# Mutating an antibody Fv against a DUF3168 domain-containing protein

The target was a DUF3168 domain-containing protein from Pseudomonadota.

Target sequence: MSFESDLSTLLKTICVRTFPDVAPSGTAAPFIAWQGLGGVTLRALDNTPADKRNTYMQVAVYSLTRAESLTKIRAAEDAICASAAWIARPMGEPITTYEDDTKLYGAIQRFSIWAAR

Starting Fv: VH: QVQLQQSGPRLVRPSQTLSLTCAISGDSVSNTYYAWSWIRQSPSRGLEWLGRTYYINKWENDYAVSVKSRITVNPDTSRNQFTLQLNSVTPEDTALYYCARILLDSPPYEEDPTDYWGQGTLVTVSS VL: QSALTQPASVSGSPGQSITISCTGTSSDVRFLIKVNWYQQHPDKAPKVLLYEVSKRASGVSSRFSGSKSGNTASLTISGLQAEDQADYHCSSLVNPSTWVFGGGTKLTVL

In silico complex, binder last:
């Protein structure tokens, strides 16, 4: 049972095409990719693990339309921040992109998430 | 036009396996935008979602907790159909069974309606 | 067993508006993320009216609208007509692998 599994499960309620790191080649839009960006590591003064782990998480939604990418990333923010499984804070508003070679609109947002170890 | 045609036995004995088939015309069972689902309906329980199969980059299956130990839903790409198997049936499995094409997410284009349902098959489980 | 609670019946007169509720038994936010509404006439398969809470399916009249507030989704039918007399079902994802249906609501047009 992992934080990553719980996050993947939650994001799949937003978009069934949810993948770690990168979507497989040929994946139809819309899809979500999530990836860890590190985080703050905590240990007790006796060098035992803390009971919580911090992870910086990037969530990226790609769609054929700008509106759909924004709708889904905002739904993801609401779901992530409302989940009882962890404590999450957005690290900013979504960044929007357009991928010329795939013709996909992206919406990308980062979260600081504290979850049980 | 998308059509779903159901077939299978209408009477099954307790402890046997209920098997139903849903044939698809007007679409492919491999269509990545849709899930191919089984739902049943009875007067005592109303509508009950049983499970689904769908293709993203591999075949996925999702099953209702209540039947997860007994159910299998399989696509058949060569015949363009999908099947339901429900093992170890009891009289409580008596119901009107539907197959359905149900949208996974909004498609990027406005080509088809959000779902299509088969005609329904009344299955009675009794000795 | 249903995790979504609907009233057993509602009624209204032609031309009026009625609202059918669908309430989750859990406060989990994921519980009502993708709410669908179905209309079912006697001896027919259900027909989707709304998906994703408020989006109308192709060919569905604008008299049908949907909303969600907290743990409750609502279907509103305005300008009630005789052909609206049917059973109405809500459904929602509980998690990405599980859909559930509400118990259904019988609408009577007086």

All structures and binding outcomes described here were computed, and none was measured.

## The heavy chain around target Val16

The first trial made H:L104M in CDR-H3 (H: and L: mark the binder's heavy and light chains, each numbered sequentially). H:Leu104 rested against Val16, in a target loop. With this mutation, the predicted affinity stayed about where it was, and the starting design remained the current lead. Methionine kept the contact, suggesting that either nonpolar side chain could cover the valine. Elsewhere, H:Tyr33 gained a hydrogen bond to the backbone of target Ala29, while L:Lys34 came near the like charge of target Lys72.

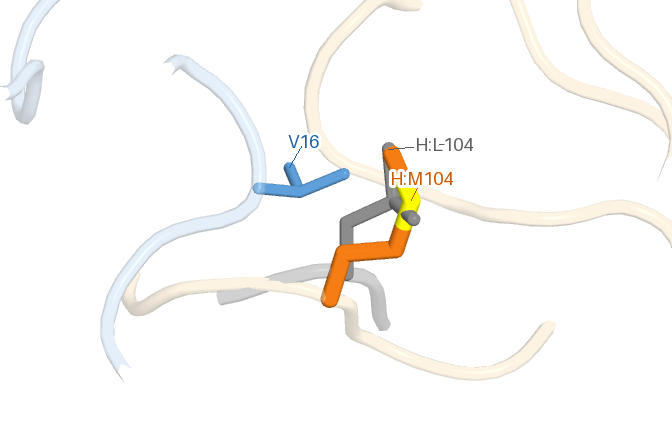
H:L104M beside target Val16, with the old side chain in gray, the new one in orange and the target in blue. Only one of the repeated predictions is pictured each time, with dashes for its possible hydrogen bonds; a bond that most other predictions lack is treated as absent in the text.

H:Y54W, in CDR-H2, replaced a tyrosine that also lay against target Val16. The variant was predicted to grip the target more loosely than the current lead. Tryptophan still reached the valine, and H:Tyr33 again bonded to the backbone of target Ala29, but H:Asp105 lost its packing against target Cys15. The larger ring may have disturbed the fit of the neighboring CDR-H3.

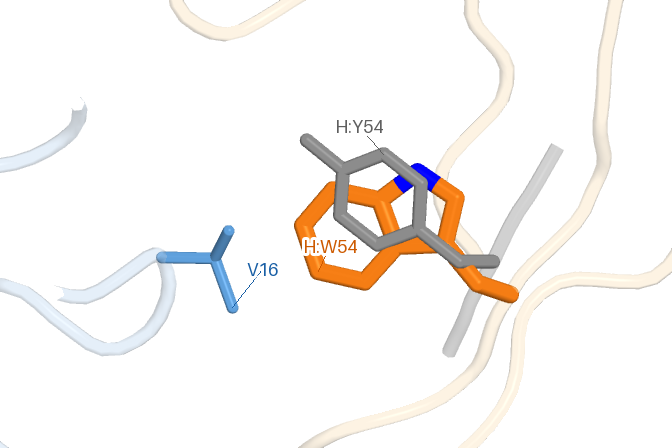
H:Y54W beside target Val16.

## CDR-H1 and CDR-H3 along the target's loops

H:Y33G removed a CDR-H1 ring that only grazed target Arg17, Ala28 and Ala29. In the model, this variant behaved as a severely compromised binder. It had no reliable pose from which to read new contacts. The tyrosine evidently mattered more than its light contacts implied, perhaps by supporting the binder's own loops.

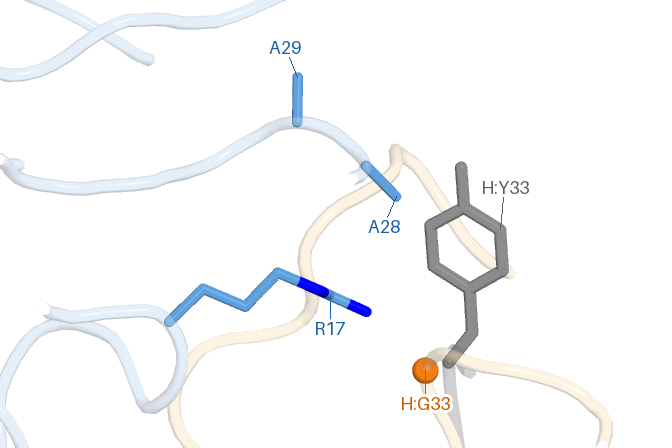
H:Y33G laid onto the earlier design's pose, with target Arg17, Ala28 and Ala29.

H:Y33D put a short, acidic side chain in place of the same tyrosine at the edge of target Arg17, Ala28 and Ala29. The computed affinity fell below that of the current lead. The binder could not be placed with confidence, so there was no evidence of a salt bridge to the arginine. A negative charge seemed a poor substitute for the ring.

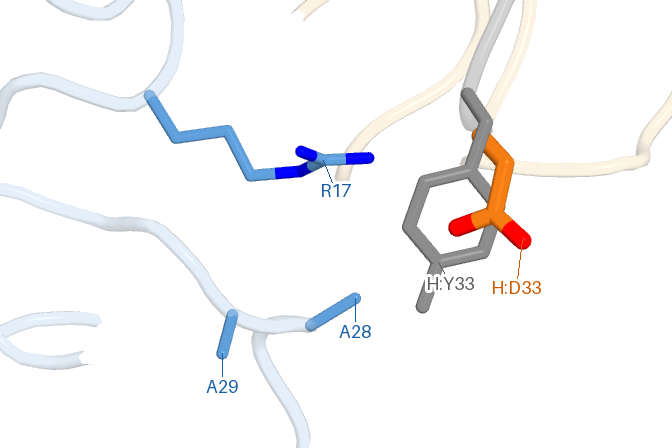
H:Y33D near target Arg17, Ala28 and Ala29.

The next trial combined H:Y33V with H:L104I, changing both that lightly touching tyrosine and the leucine against target Val16. The binder was expected to hold the target far more loosely than the current lead did. Its pose was uncertain, and the effects of the two mutations could not be separated, although the result agreed with the earlier losses on removing the ring.

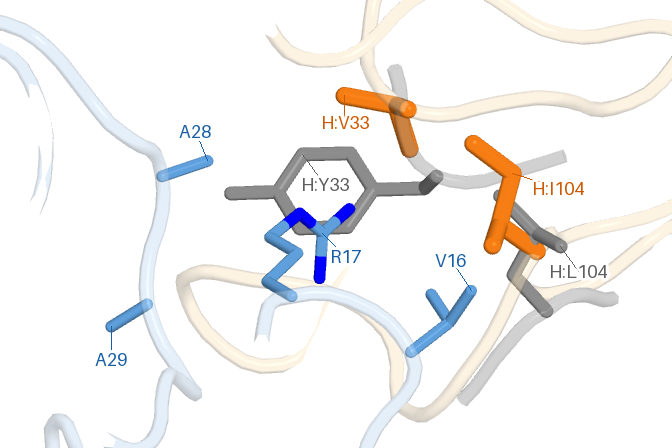
H:Y33V and H:L104I with target Val16, Arg17, Ala28 and Ala29.

H:S106F enlarged a CDR-H3 serine that just brushed target Pro30. The modelled variant was a much poorer binder than the current lead. No dependable pose emerged, but a plausible reading was that a phenyl ring did not fit where the small, polar serine had sat.

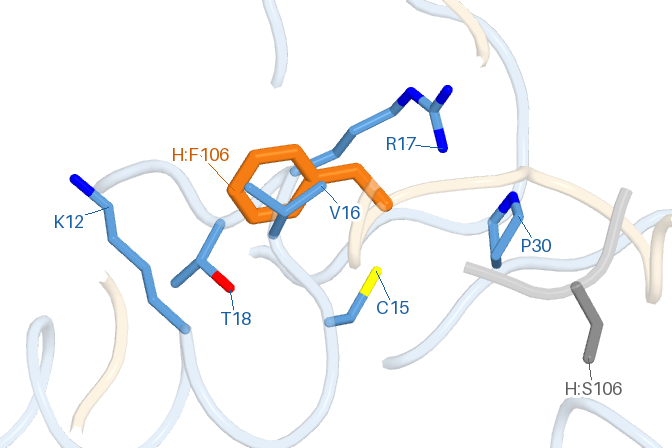
H:S106F laid onto the earlier design's pose, with target residues including Cys15, Val16, Arg17 and Pro30.

H:T32K changed a CDR-H1 threonine whose backbone formed a hydrogen bond with target Arg17. The predicted affinity was essentially unchanged, and the mutation was not kept. Lysine preserved that bond, added one to the backbone of target Gly26 and leaned on target Ala28. In CDR-H3, H:Ser106 packed against target Pro30 and hydrogen-bonded to target Glu68, H:Tyr109 met target Thr65, and H:Pro108 left target Leu64. The added contacts may have earned little because exposed polar groups must give up bonds to water to make them.

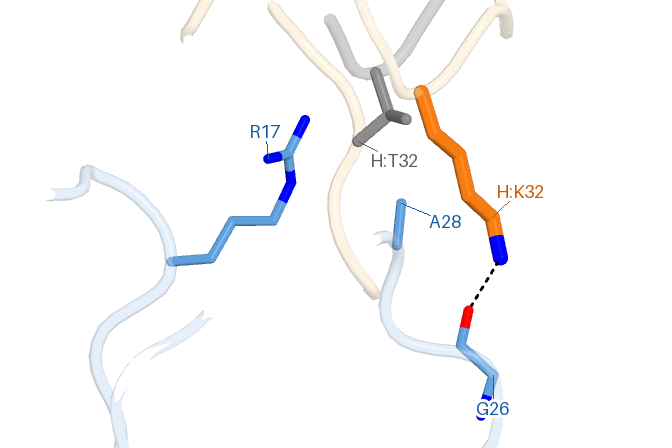
H:T32K with target Arg17, Gly26 and Ala28.

## The light chain against the target's helices

L:I33M, in CDR-L1, replaced an isoleucine that sat against Ile14 in a target helix. The binder was predicted to grip about as tightly as the current lead, which stayed in place. Methionine touched target Ala75 instead, while H:Ser106 gained a hydrogen bond to target Glu68 and H:Pro108 lost target Leu64. One nonpolar contact had apparently been traded for another of similar worth.

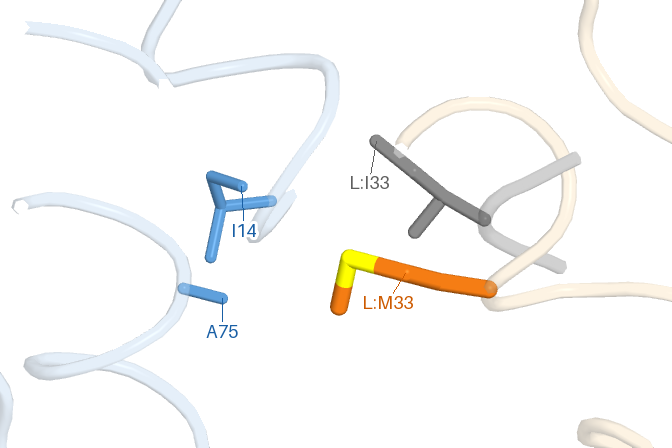
L:I33M with target Ile14 and Ala75, the old binder laid onto the new pose.

L:L93T shortened a CDR-L3 leucine that contacted target Thr13, on the same helix as Ile14. This variant behaved in the calculation as an equivalent binder and was not carried forward. The new threonine made no lasting contact with the target, which suggested that the leucine's packing had contributed only modestly.

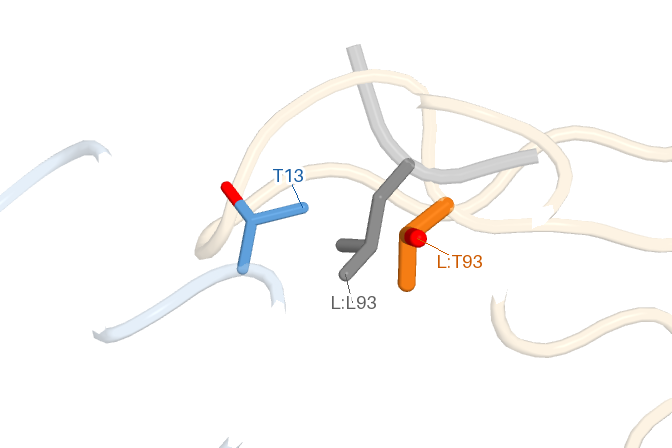
L:L93T beside target Thr13.

## CDR-H2 at target Pro24

H:N57G removed an asparagine side chain that lay against Pro24 in a target loop. With this mutation, the predicted affinity dropped. The complex was too uncertain to show what had moved. Glycine may have both given up the packing and made CDR-H2 more flexible, raising the cost of ordering it on binding.

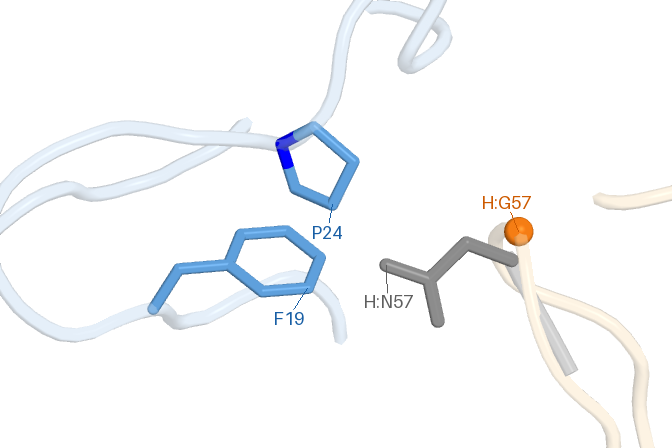
H:N57G with target Phe19 and Pro24.

## CDR-L3 at target Thr13

L:L93I exchanged the leucine against target Thr13 for its isomer. The binder was predicted to grip the target more tightly, and this variant became the current lead. Isoleucine kept the contact, while nearby L:Pro96 drew back from target Thr9 and Lys12. Since threonine had brought no gain, branching near the backbone was probably not enough by itself. Branching together with nonpolar bulk may have reseated the loop, though the contacts did not explain the improvement.

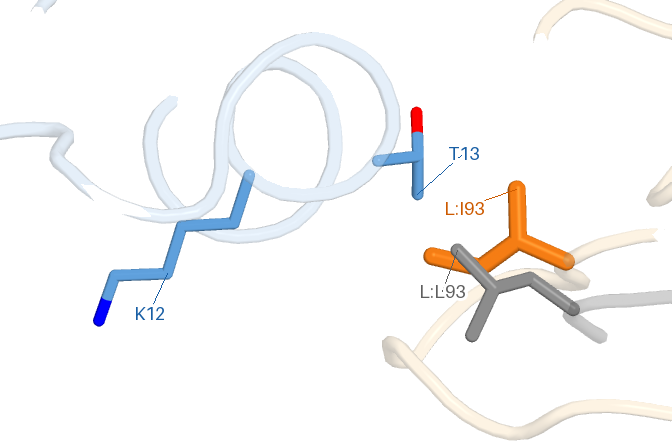
L:L93I with target Lys12 and Thr13.

L:P96G replaced that CDR-L3 proline, which in the current lead only skimmed target Thr9. The variant behaved as an improved binder in the model and became the current lead, carrying both L:L93I and L:P96G. The glycine backbone formed a hydrogen bond with target Thr13, and L:Lys34 gained one to the backbone of target Ile14. Proline restricts the main chain and lacks an amide hydrogen, so glycine probably freed the loop to settle against the helix and bond with it.

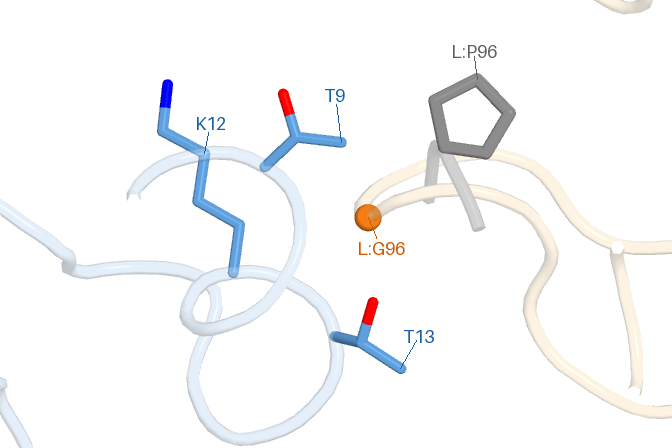
L:P96G with target Thr9, Lys12 and Thr13.

## CDR-H3 and CDR-L3 along target Thr13 to Arg17

H:Y109W changed a CDR-H3 tyrosine that had no persistent contact with the target. The computed affinity held roughly level, and the current lead was retained. Tryptophan found no stable partner either, consistent with a position outside the main interface. H:Ile56 lost its packing against target Val16 and H:Asp105 lost its hydrogen bond to that residue's backbone, and it was unclear why these losses carried no evident cost.

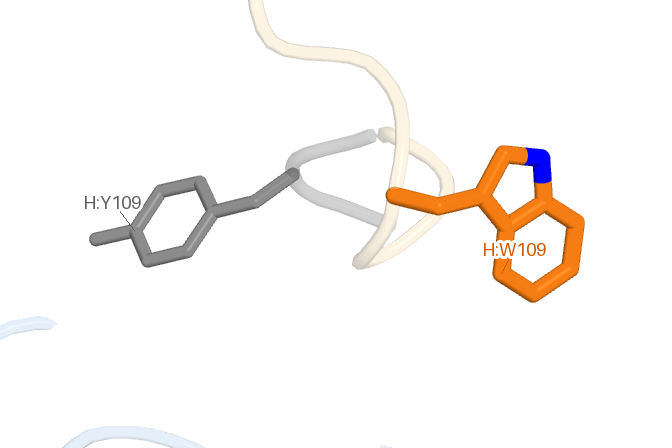
H:Y109W with the old binder laid onto the new pose and no target residue close enough to draw.

H:D105N and H:Y109F were then made together. In the current lead, H:Asp105 nestled against target Cys15 and Pro30, hydrogen-bonded to the backbone of target Val16 and formed a salt bridge with target Arg17, whereas H:Tyr109 had no regular partner. The double variant was expected to grip far more loosely. It gave no trustworthy pose. Loss of the charge was the likelier cause, since asparagine cannot form a salt bridge and position H:109 had tolerated another ring, but neither mutation was tested alone.

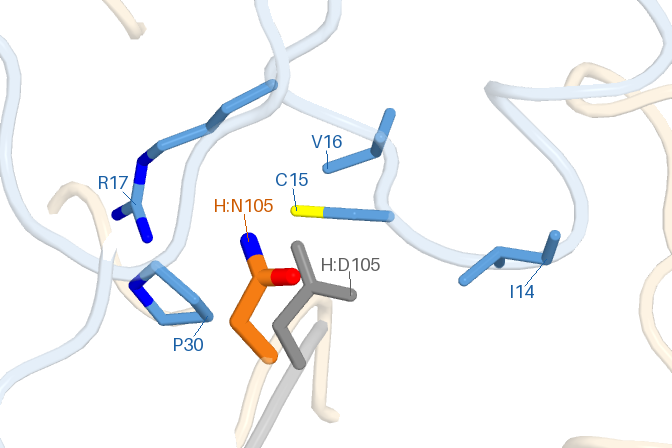
H:D105N with target Ile14, Cys15, Val16, Arg17 and Pro30.

Another trial paired H:L104M with L:I93L, replacing the leucine against target Val16 and returning the isoleucine against target Thr13 to its starting identity. The variant was modelled as a better binder than the current lead and took its place. Both new side chains kept those contacts, and H:Tyr33 now packed against target Arg17, which may have helped. Neither mutation could be credited separately. H:L104M had been neutral in the starting design, and isoleucine had outperformed leucine at L:93 while L:Pro96 was present, so at least one preference seemed to depend on the surrounding sequence.

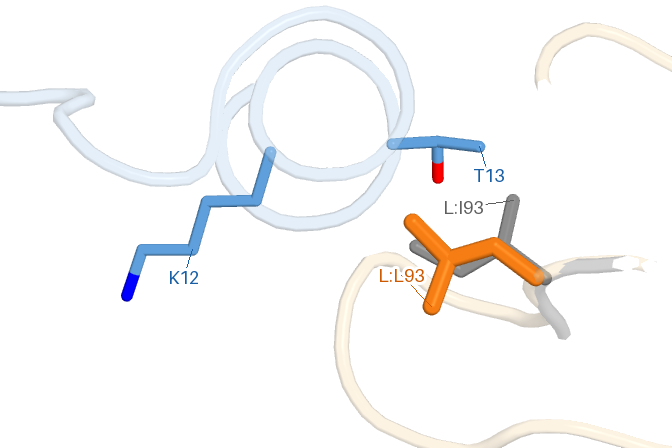
L:I93L with target Lys12 and Thr13.

## The whole interface

That variant was the best design overall. It differed from the start only by H:L104M and L:P96G, yet was predicted to bind far better. Its interface was modelled with moderate confidence.

Final Fv: VH: QVQLQQSGPRLVRPSQTLSLTCAISGDSVSNTYYAWSWIRQSPSRGLEWLGRTYYINKWENDYAVSVKSRITVNPDTSRNQFTLQLNSVTPEDTALYYCARILMDSPPYEEDPTDYWGQGTLVTVSS VL: QSALTQPASVSGSPGQSITISCTGTSSDVRFLIKVNWYQQHPDKAPKVLLYEVSKRASGVSSRFSGSKSGNTASLTISGLQAEDQADYHCSSLVNGSTWVFGGGTKLTVL

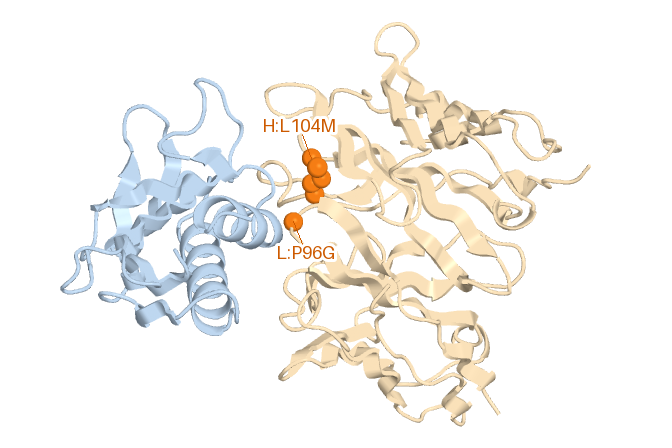
The whole final complex, with the target in pale blue, the binder in pale orange and the side chains that differ from the start as orange spheres.

The predictions favored a binder that covered the target from Thr13 to Arg17, where a helix runs into a loop. In the heavy chain, aromatic or nonpolar side chains at H:Tyr54, H:Ile56 and H:Met104 surrounded target Val16. An acidic H:Asp105 bonded to that valine's backbone and paired with target Arg17, which also met the ring of H:Tyr33 and hydrogen-bonded with H:Thr32. The polar H:Asn57 extended the interface to target Pro24 and Thr27.

In the light chain, the favored design set nonpolar L:Ile33 and L:Leu93 against the helix, with a flexible L:Gly96 bonding to target Thr13 and L:Lys34 to the backbone of target Ile14. The choice between leucine and isoleucine at L:93 remained open, and the single substitutions at H:32, H:109 and L:33 made little difference.

The predictions argued against removing the ring at H:33, enlarging H:54 to tryptophan, reducing H:57 to glycine or placing a bulky ring at H:106, and probably against neutralizing H:Asp105.